Biochemist: How does a helix, with its own backbone hydrogen bonds already spoken for, grip a surface of strands and loops that mixes greasy side chains with polar backbone? That is the problem on the X-linked retinitis pigmentosa GTPase regulator of Zootermopsis nevadensis.

The target sequence is MIRLSAGCISSAALTACGHVYVWGSNSGGQLGLPETNDSVLSPVLMPFDQQIVHISFGYYHTAFVTAGGEVFAFGNNFNGQLGLGVDVPQSVLPTRVTSLEGCVIRDVACGESHTAFITDAGSLYTCGEGRHGKLCSEQDNDNQLIPFKVTKFKGYTVQKVRMCGCTYLKIVSAQ

The starting 65-residue minibinder is HREELKELLEEEAAELEALIESGGSAEEAISFIDSEAEEAEGSPDFRRLSFFFSALKSFIKSILE

Predicted starting complex, target first:
């Protein structure tokens, strides 16, 4: 079993063993390879000590979910899209999103400058650029440096989301 | 343009994933990739698509042999 993630300029393949291979642009650190060039022309193993079960590429940032339900993010953070709670421009190494501690994350989706997280309980969290309602929050324009729970879908269990292009968040299924 | 390219790449990835999950062989996966690369020759995004398909074939050969 193979899982593929294709961002706008970067791509990954996830193996059944939970290993990730990455290729494409690394100009934002979105490949998680601290000692690599701006471009990786053929698949390279992304080093990580835990089994990875989901990965999503945004435009310049990446997030993945471990078998234990933890989230790691890396790459561009100019708008807070890594959800790290700090105002740093980027993280080139996989960095744990600690504000989601206590949640078991099932899925993640990365957009152009924002990120969505789905818990095993069907809750939706978002962070990053808030312009144009991309975070699906009732707050209109603020960037969010920490994943915030989206209450817009109260009464629904969110099962899956995807980005329509690099900009929009689309709920694929809910109950 | 970039948003349309990401959607196209994700659709191609999903089709290949489905092929592999249904029991497709490495040869069938490579045949699918070659067919999609041939169709992409007329695309304004051919260079990016060609790079994606070439790297993906290399990955398939190294992992599924």
């Amino acid at each position: 079993m193979i899982r593929l993630s294709a961002g706008c300029i970067s791509s990954a393949a996830l193996t059944a063993c939970g290993h990730v291979y990455v290729w494409g642009s690394n100009s934002g650190g979105q490949l998680g390879l601290p000692e690599t060039n701006d471009s990786v022309l053929s698949p390279v193993l992304m080093p990580f000590d835990q089994q990875i079960v989901h990965i999503s590429f945004g435009y310049y940032h990446t997030a993945f979910v471990t078998a234990g339900g933890e989230v790691f993010a890396f790459g561009n953070n100019f708008n807070g899209q890594l959800g790290l709670g700090v105002d740093v421009p980027q993280s080139v190494l996989p960095t744990r999103v600690t504000s989601l501690e206590g949640c078991v994350i099932r899925d993640v989706a990365c957009g152009e400058s924002h990120t969505a997280f789905i818990t095993d309980a069907g809750s939706l969290y978002t962070c990053g650029e808030g312009r144009h309602g991309k975070l699906c929050s009732e707050q209109d324009n603020d960037n969010q440096l920490i994943p915030f729970k989206v209450t817009k879908f109260k009464g629904y269990t969110v099962q899956k989301v995807r980005m329509c292009g690099c900009t929009y968040l689309k709920i694929v299924s809910a109950q | 343009h970039r948003e349309e390219l990401k959607e196209l790449l994700e659709e191609e990835a999903a089709e290949l994933e489905a092929l592999i999950e249904s029991g497709g062989s490495a040869e069938e996966a490579i045949s699918f990739i070659d067919s999609e690369a041939e169709e992409a020759e007329g695309s304004p995004d051919f260079r990016r698509l060609s790079f994606f398909f070439s790297a993906l074939k290399s990955f398939i050969k190294s992992i599924l042999e």

Structural biologist: The binder meets it with helices 1 and 3. Every structure and binding effect we discuss is a model prediction, not an experimental finding.

Biochemist: The first candidate has L9I, F52Y and F59W. Binder L9 touches target A6, F52 touches S11 and W23, and F59 touches I2, A13, Y21 and P43. Is affinity gained or lost?

Structural biologist: Lost, the model predicts, and no reliable pose emerges. Reshaping these hydrophobic side chains together may spoil the fit, but none can be singled out.

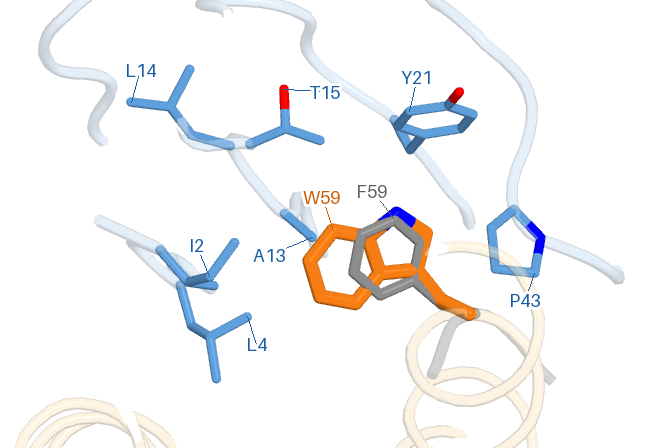
Binder F59W near target I2, Y21 and P43, with the old side chain gray, the new one orange and target residues blue. Throughout, dashed lines are the polar contacts of just the one model drawn; the text counts only contacts that most of the models share.

Biochemist: Back on the starting design, R2I and E3N alter residues lying against target Y59 and G165. Is binding diminished?

Structural biologist: No, predicted binding is about the same, though the pose is too uncertain to interpret. The start remains the running best.

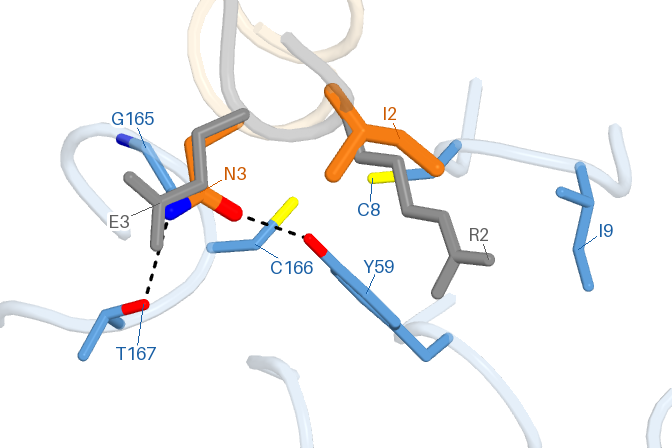
R2I and E3N near target Y59 and G165.

Biochemist: Take G24A, in a binder loop with no steady target contact, and A55G, where alanine meets target W23 and P43. Stronger or weaker?

Structural biologist: Stronger, as modelled, so both carry forward. Binder A24 stays off the target and G55 only grazes W23 and P43. Binder S58 gains target P43, while F51 loses W23. Removing a methyl may let helix 3 settle differently, though the loop change could contribute.

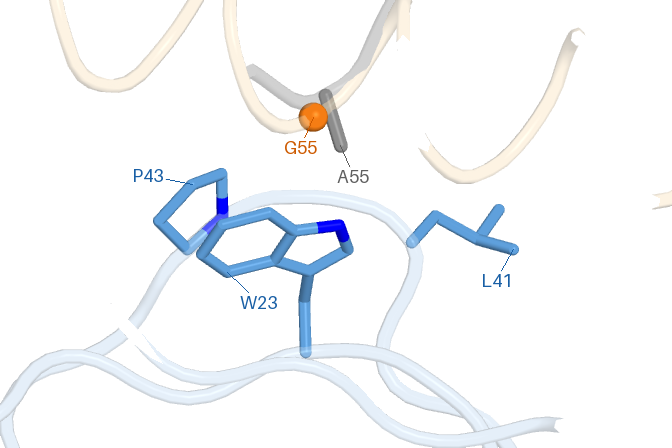
A55G near target W23 and P43.

Biochemist: Now K6R and F51T. Binder K6 hydrogen-bonds to the target's F57 backbone, and F51 rests on target G24 and L41. Does this improve or worsen binding?

Structural biologist: It improves predicted binding, and both are kept. R6 bonds to the backbones of target F57 and C110 and lies against C166. T51 bonds through its own backbone to target W23, and binder R2 gains a salt bridge to target E112. Arginine's branched head plausibly reaches more carbonyls than lysine can, but the changes are not separated.

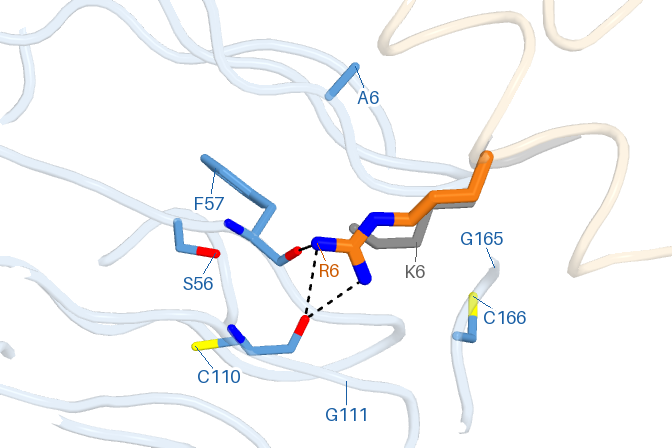
K6R near target F57, C110 and C166.

Biochemist: Your verdict on A13L, E17M and L64M? Binder A13 touches target L4, E17 touches R3 and L4 and bonds to L4's backbone, and L64 has no steady contact.

Structural biologist: A large predicted hindrance, with no trustworthy pose. Leucine may crowd the alanine's space, and methionine cannot reproduce glutamate's hydrogen bond.

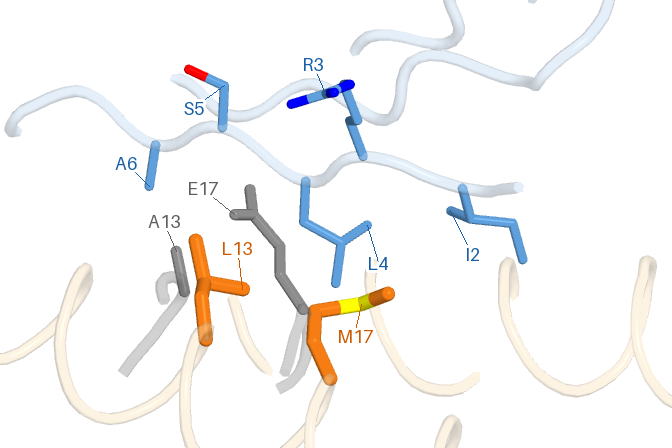
A13L and E17M near target R3 and L4.

Biochemist: Binder E21 only brushes target M1. After E21N, is binding more or less avid?

Structural biologist: Much more avid, the model suggests, and this becomes the running best. N21 nestles against target M1 and I2 and hydrogen-bonds to I2's backbone, although binder L16 loses target L4 and F59 loses I2. This change stands alone, so the credit is its own. The short amide probably presents just the geometry that backbone needs.

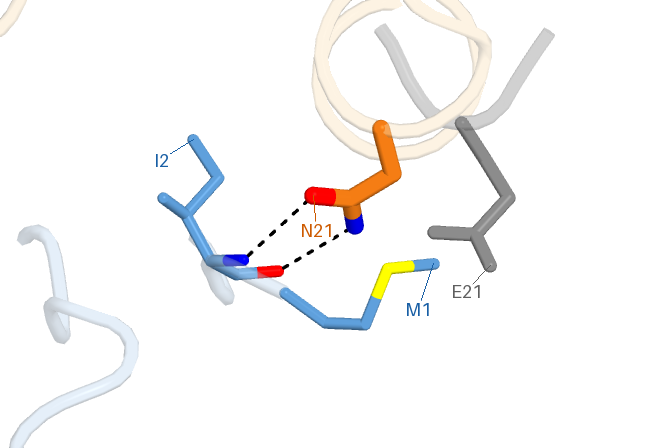
E21N near target M1 and I2.

Biochemist: Consider L9Q, E17Y and L56Q. Binder L9 covers target A6 and C8, E17 holds R3 and L4, and L56 covers L4 and W23. Gain or loss?

Structural biologist: A large computed loss, with no dependable pose. Polar amides replace greasy contacts while a ring replaces the bonding carboxylate; any of these could be responsible.

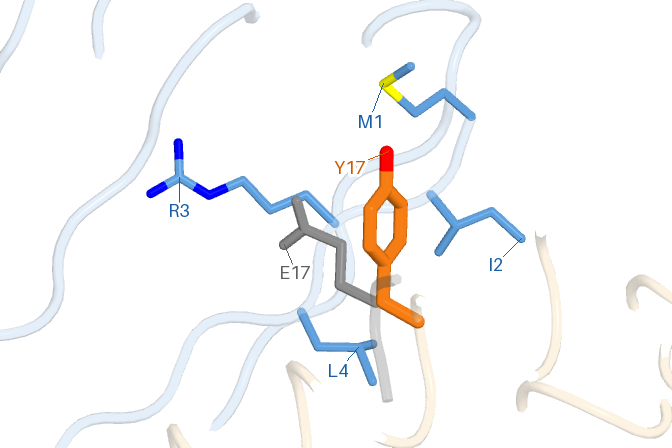
E17Y near target R3 and L4.

Biochemist: What about E7D and N21V? Binder E7 grazes target R162, and N21 has that bond to I2. Is binding diminished?

Structural biologist: Yes, sharply, in the prediction. D7 skims target G165, and V21 makes no steady contact. Binder L16 and F59 regain target L4 and I2, while L9 loses C8 and F59 loses P43. Valine's inability to make the side-chain bond is the likely cost.

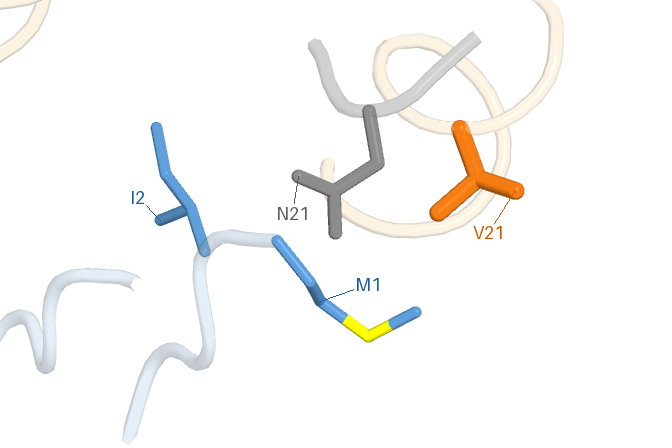
N21V near target M1 and I2.

Biochemist: Pair E7D with N21Q instead, replacing the same residues at target R162 and at M1 and I2. Stronger or weaker?

Structural biologist: Predicted to be much weaker than the running best. D7 forms a salt bridge with target R162, yet Q21 touches only M1 and misses the I2 bond. An extra methylene seems to misplace the amide, although E7D accompanies both replacements and cannot be cleared.

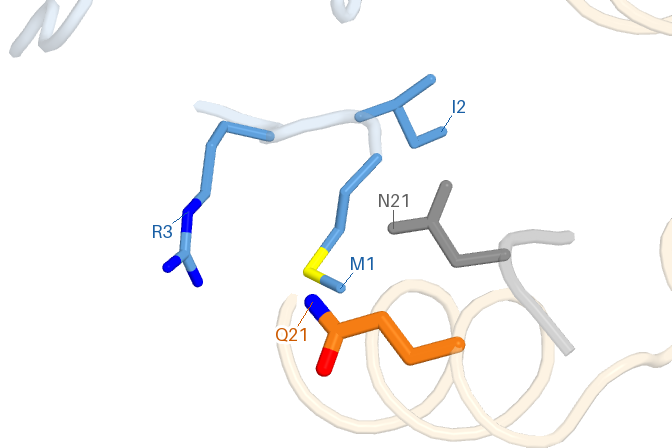
N21Q near target M1 and I2.

Biochemist: Do E7F and A13Y improve or worsen things? The old residues graze target R162 and touch L4, respectively.

Structural biologist: They greatly worsen modelled binding, and the pose is unresolved. As with leucine earlier, binder position 13 may lack room, though neither enlargement comes alone.

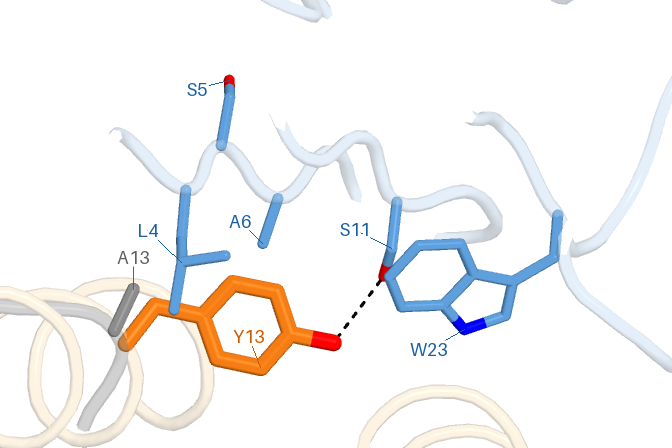
A13Y near target L4 and A6.

Biochemist: L16V and I20L alter residues that skim target L4 and rest on I2, respectively. Help, hindrance or neither?

Structural biologist: Neither, by prediction, so the running best stands. V16 meets target L4 more fully, L20 eases off I2, and binder L9 loses A6. These small hydrophobic trades may cancel.

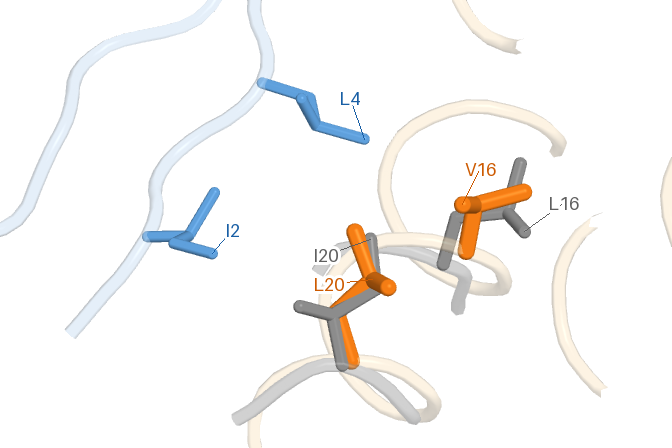
L16V and I20L near target L4 and I2.

Biochemist: Next, R6Y and L9A. Binder R6 touches target C8 and bonds to the F57 and C110 backbones; L9 covers A6 and C8. More or less avid?

Structural biologist: Far less avid, as computed. Y6 lies across target G7, C8, G165 and C166 without arginine's bonds, and A9 hardly reaches A6. Binder E7 and E10 find new backbone bonds, but E10 loses its salt bridge to target R162. The new contacts apparently cannot replace arginine's anchoring and leucine's bulk.

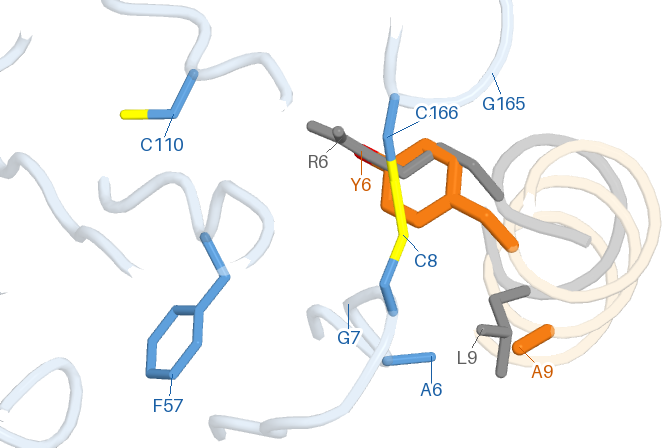
R6Y and L9A near target A6, C8, F57 and C110.

Biochemist: With E17L and T51D, the old residues bond to the backbone of target L4 and to W23, respectively. Is affinity gained or lost?

Structural biologist: A large loss is predicted. D51 keeps its backbone bond to W23. L17 touches target I2, R3 and L4 but makes no hydrogen bond. Binder R48 gains bonds to the target's G7 and C8 backbones, while L5 and L9 lose C8. I suspect the missing glutamate bond, though the new charge at 51 may also cost something.

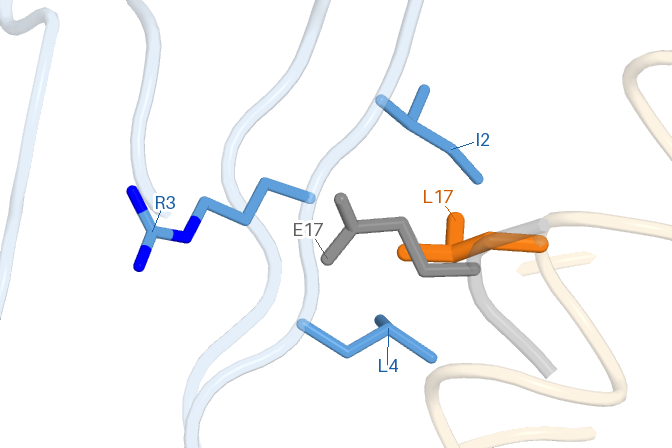
E17L near target I2, R3 and L4.

Biochemist: E7R and I63E replace residues that graze target R162 and rest on Y21. Is binding diminished?

Structural biologist: No, it is essentially undiminished in the model, though the changes are not kept. R7 has no steady contact and E63 only skims target Y21, suggesting both positions are peripheral.

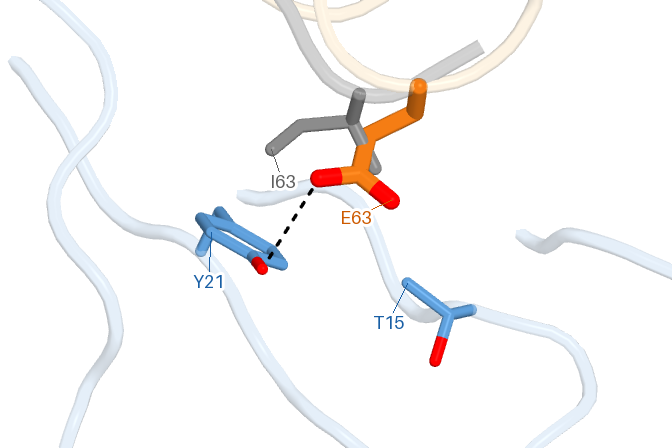
I63E near target T15 and Y21.

Biochemist: Now L16A, S54N and L56V. Binder L16 grazes target L4, S54 has no steady contact, and L56 covers L4 and W23. Stronger or weaker?

Structural biologist: Stronger, the model says, and all three carry forward. A16 still grazes L4, N54 stays clear, and V56 keeps L4 and W23. Binder E17 gains target I2, while L9 loses A6 and F59 loses P43. Smaller side chains might seat the helices better, but the contacts don't clearly explain the gain.

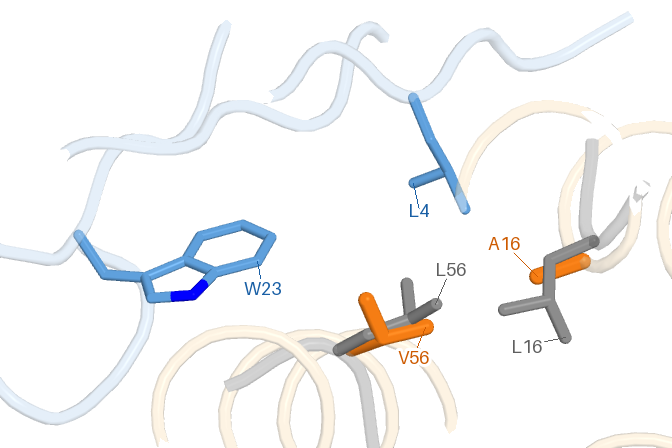
L16A and L56V near target L4 and W23.

Biochemist: Do L9Q and I20V improve or worsen binding? The old residues lie on target C8 and I2.

Structural biologist: They worsen it greatly, by prediction. Q9 bonds to the target's G7 and C8 backbones, and V20 keeps I2. Binder F59 and I63 gain hydrophobic contacts, but F52 loses target S11 and W23, and E17 loses I2. The new bonds may come at the price of shifting helix 3.

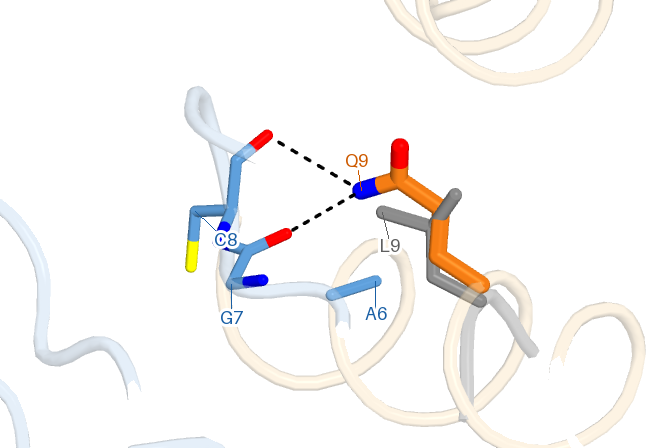
L9Q near target G7 and C8.

Biochemist: Your verdict on E7Q and E17W? Binder E7 now lacks steady contact, while E17 touches target I2, R3 and L4 and bonds to L4's backbone.

Structural biologist: A major computed hindrance, with no credible pose. Since position 7 tolerates arginine, the likelier cause is an indole replacing the bonding glutamate.

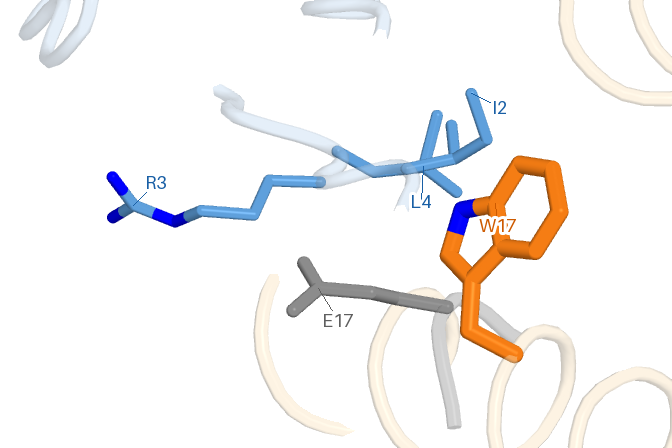
E17W near target I2, R3 and L4.

Biochemist: I33V in helix 2 and I60V in helix 3 trim residues with no steady target contact. More or less avid?

Structural biologist: Apparently neither; predicted binding looks unchanged, and the running best stays. Both valines also stay off the target, which probably explains it.

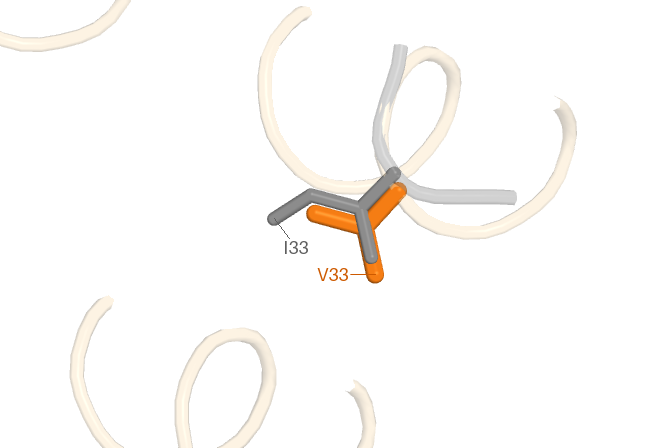
I33V, with no target residue close enough to be drawn.

Biochemist: Which design is best overall?

Structural biologist: The one carrying K6R, L16A, E21N, G24A, F51T, S54N, A55G and L56V. It is predicted to bind far better than the start, with a confidently modelled interface.

Its sequence is HREELRELLEEEAAEAEALINSGASAEEAISFIDSEAEEAEGSPDFRRLSTFFNGVKSFIKSILE

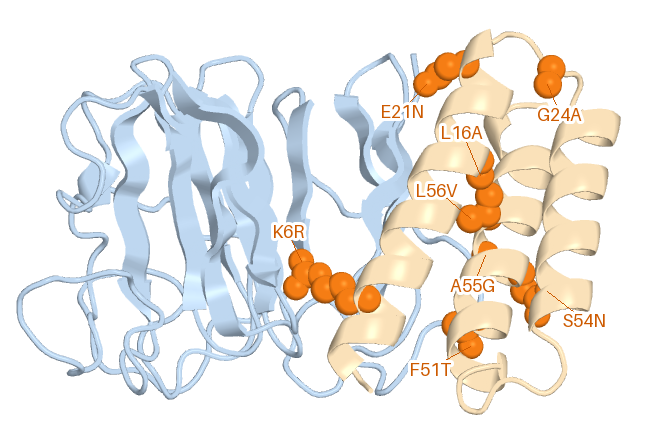
The whole final complex, with the target pale blue, the binder pale orange and side chains that differ from the start as orange spheres.

Biochemist: So what does this target want?

Structural biologist: The predictions favor polar side chains on helix 1 that reach the target's backbone: arginine at binder position 6 for F57 and C110, glutamate at 17 for L4, and asparagine at 21 for I2. Only the asparagine's benefit is isolated.

Around these, they favor fitted hydrophobic contacts: binder L9 on target C8, a small A13 on L4, I20 on I2, F52 and V56 on W23, and F59 on Y21. Smaller residues at 16, 51 and 55 accompany gains, while 7 and 63 look tolerant.

They argue against bulk at 13, replacing leucine at 9, and giving up those backbone bonds for greasy contact. Even glutamine at 21 misses its bond, so reach appears to matter as much as chemistry.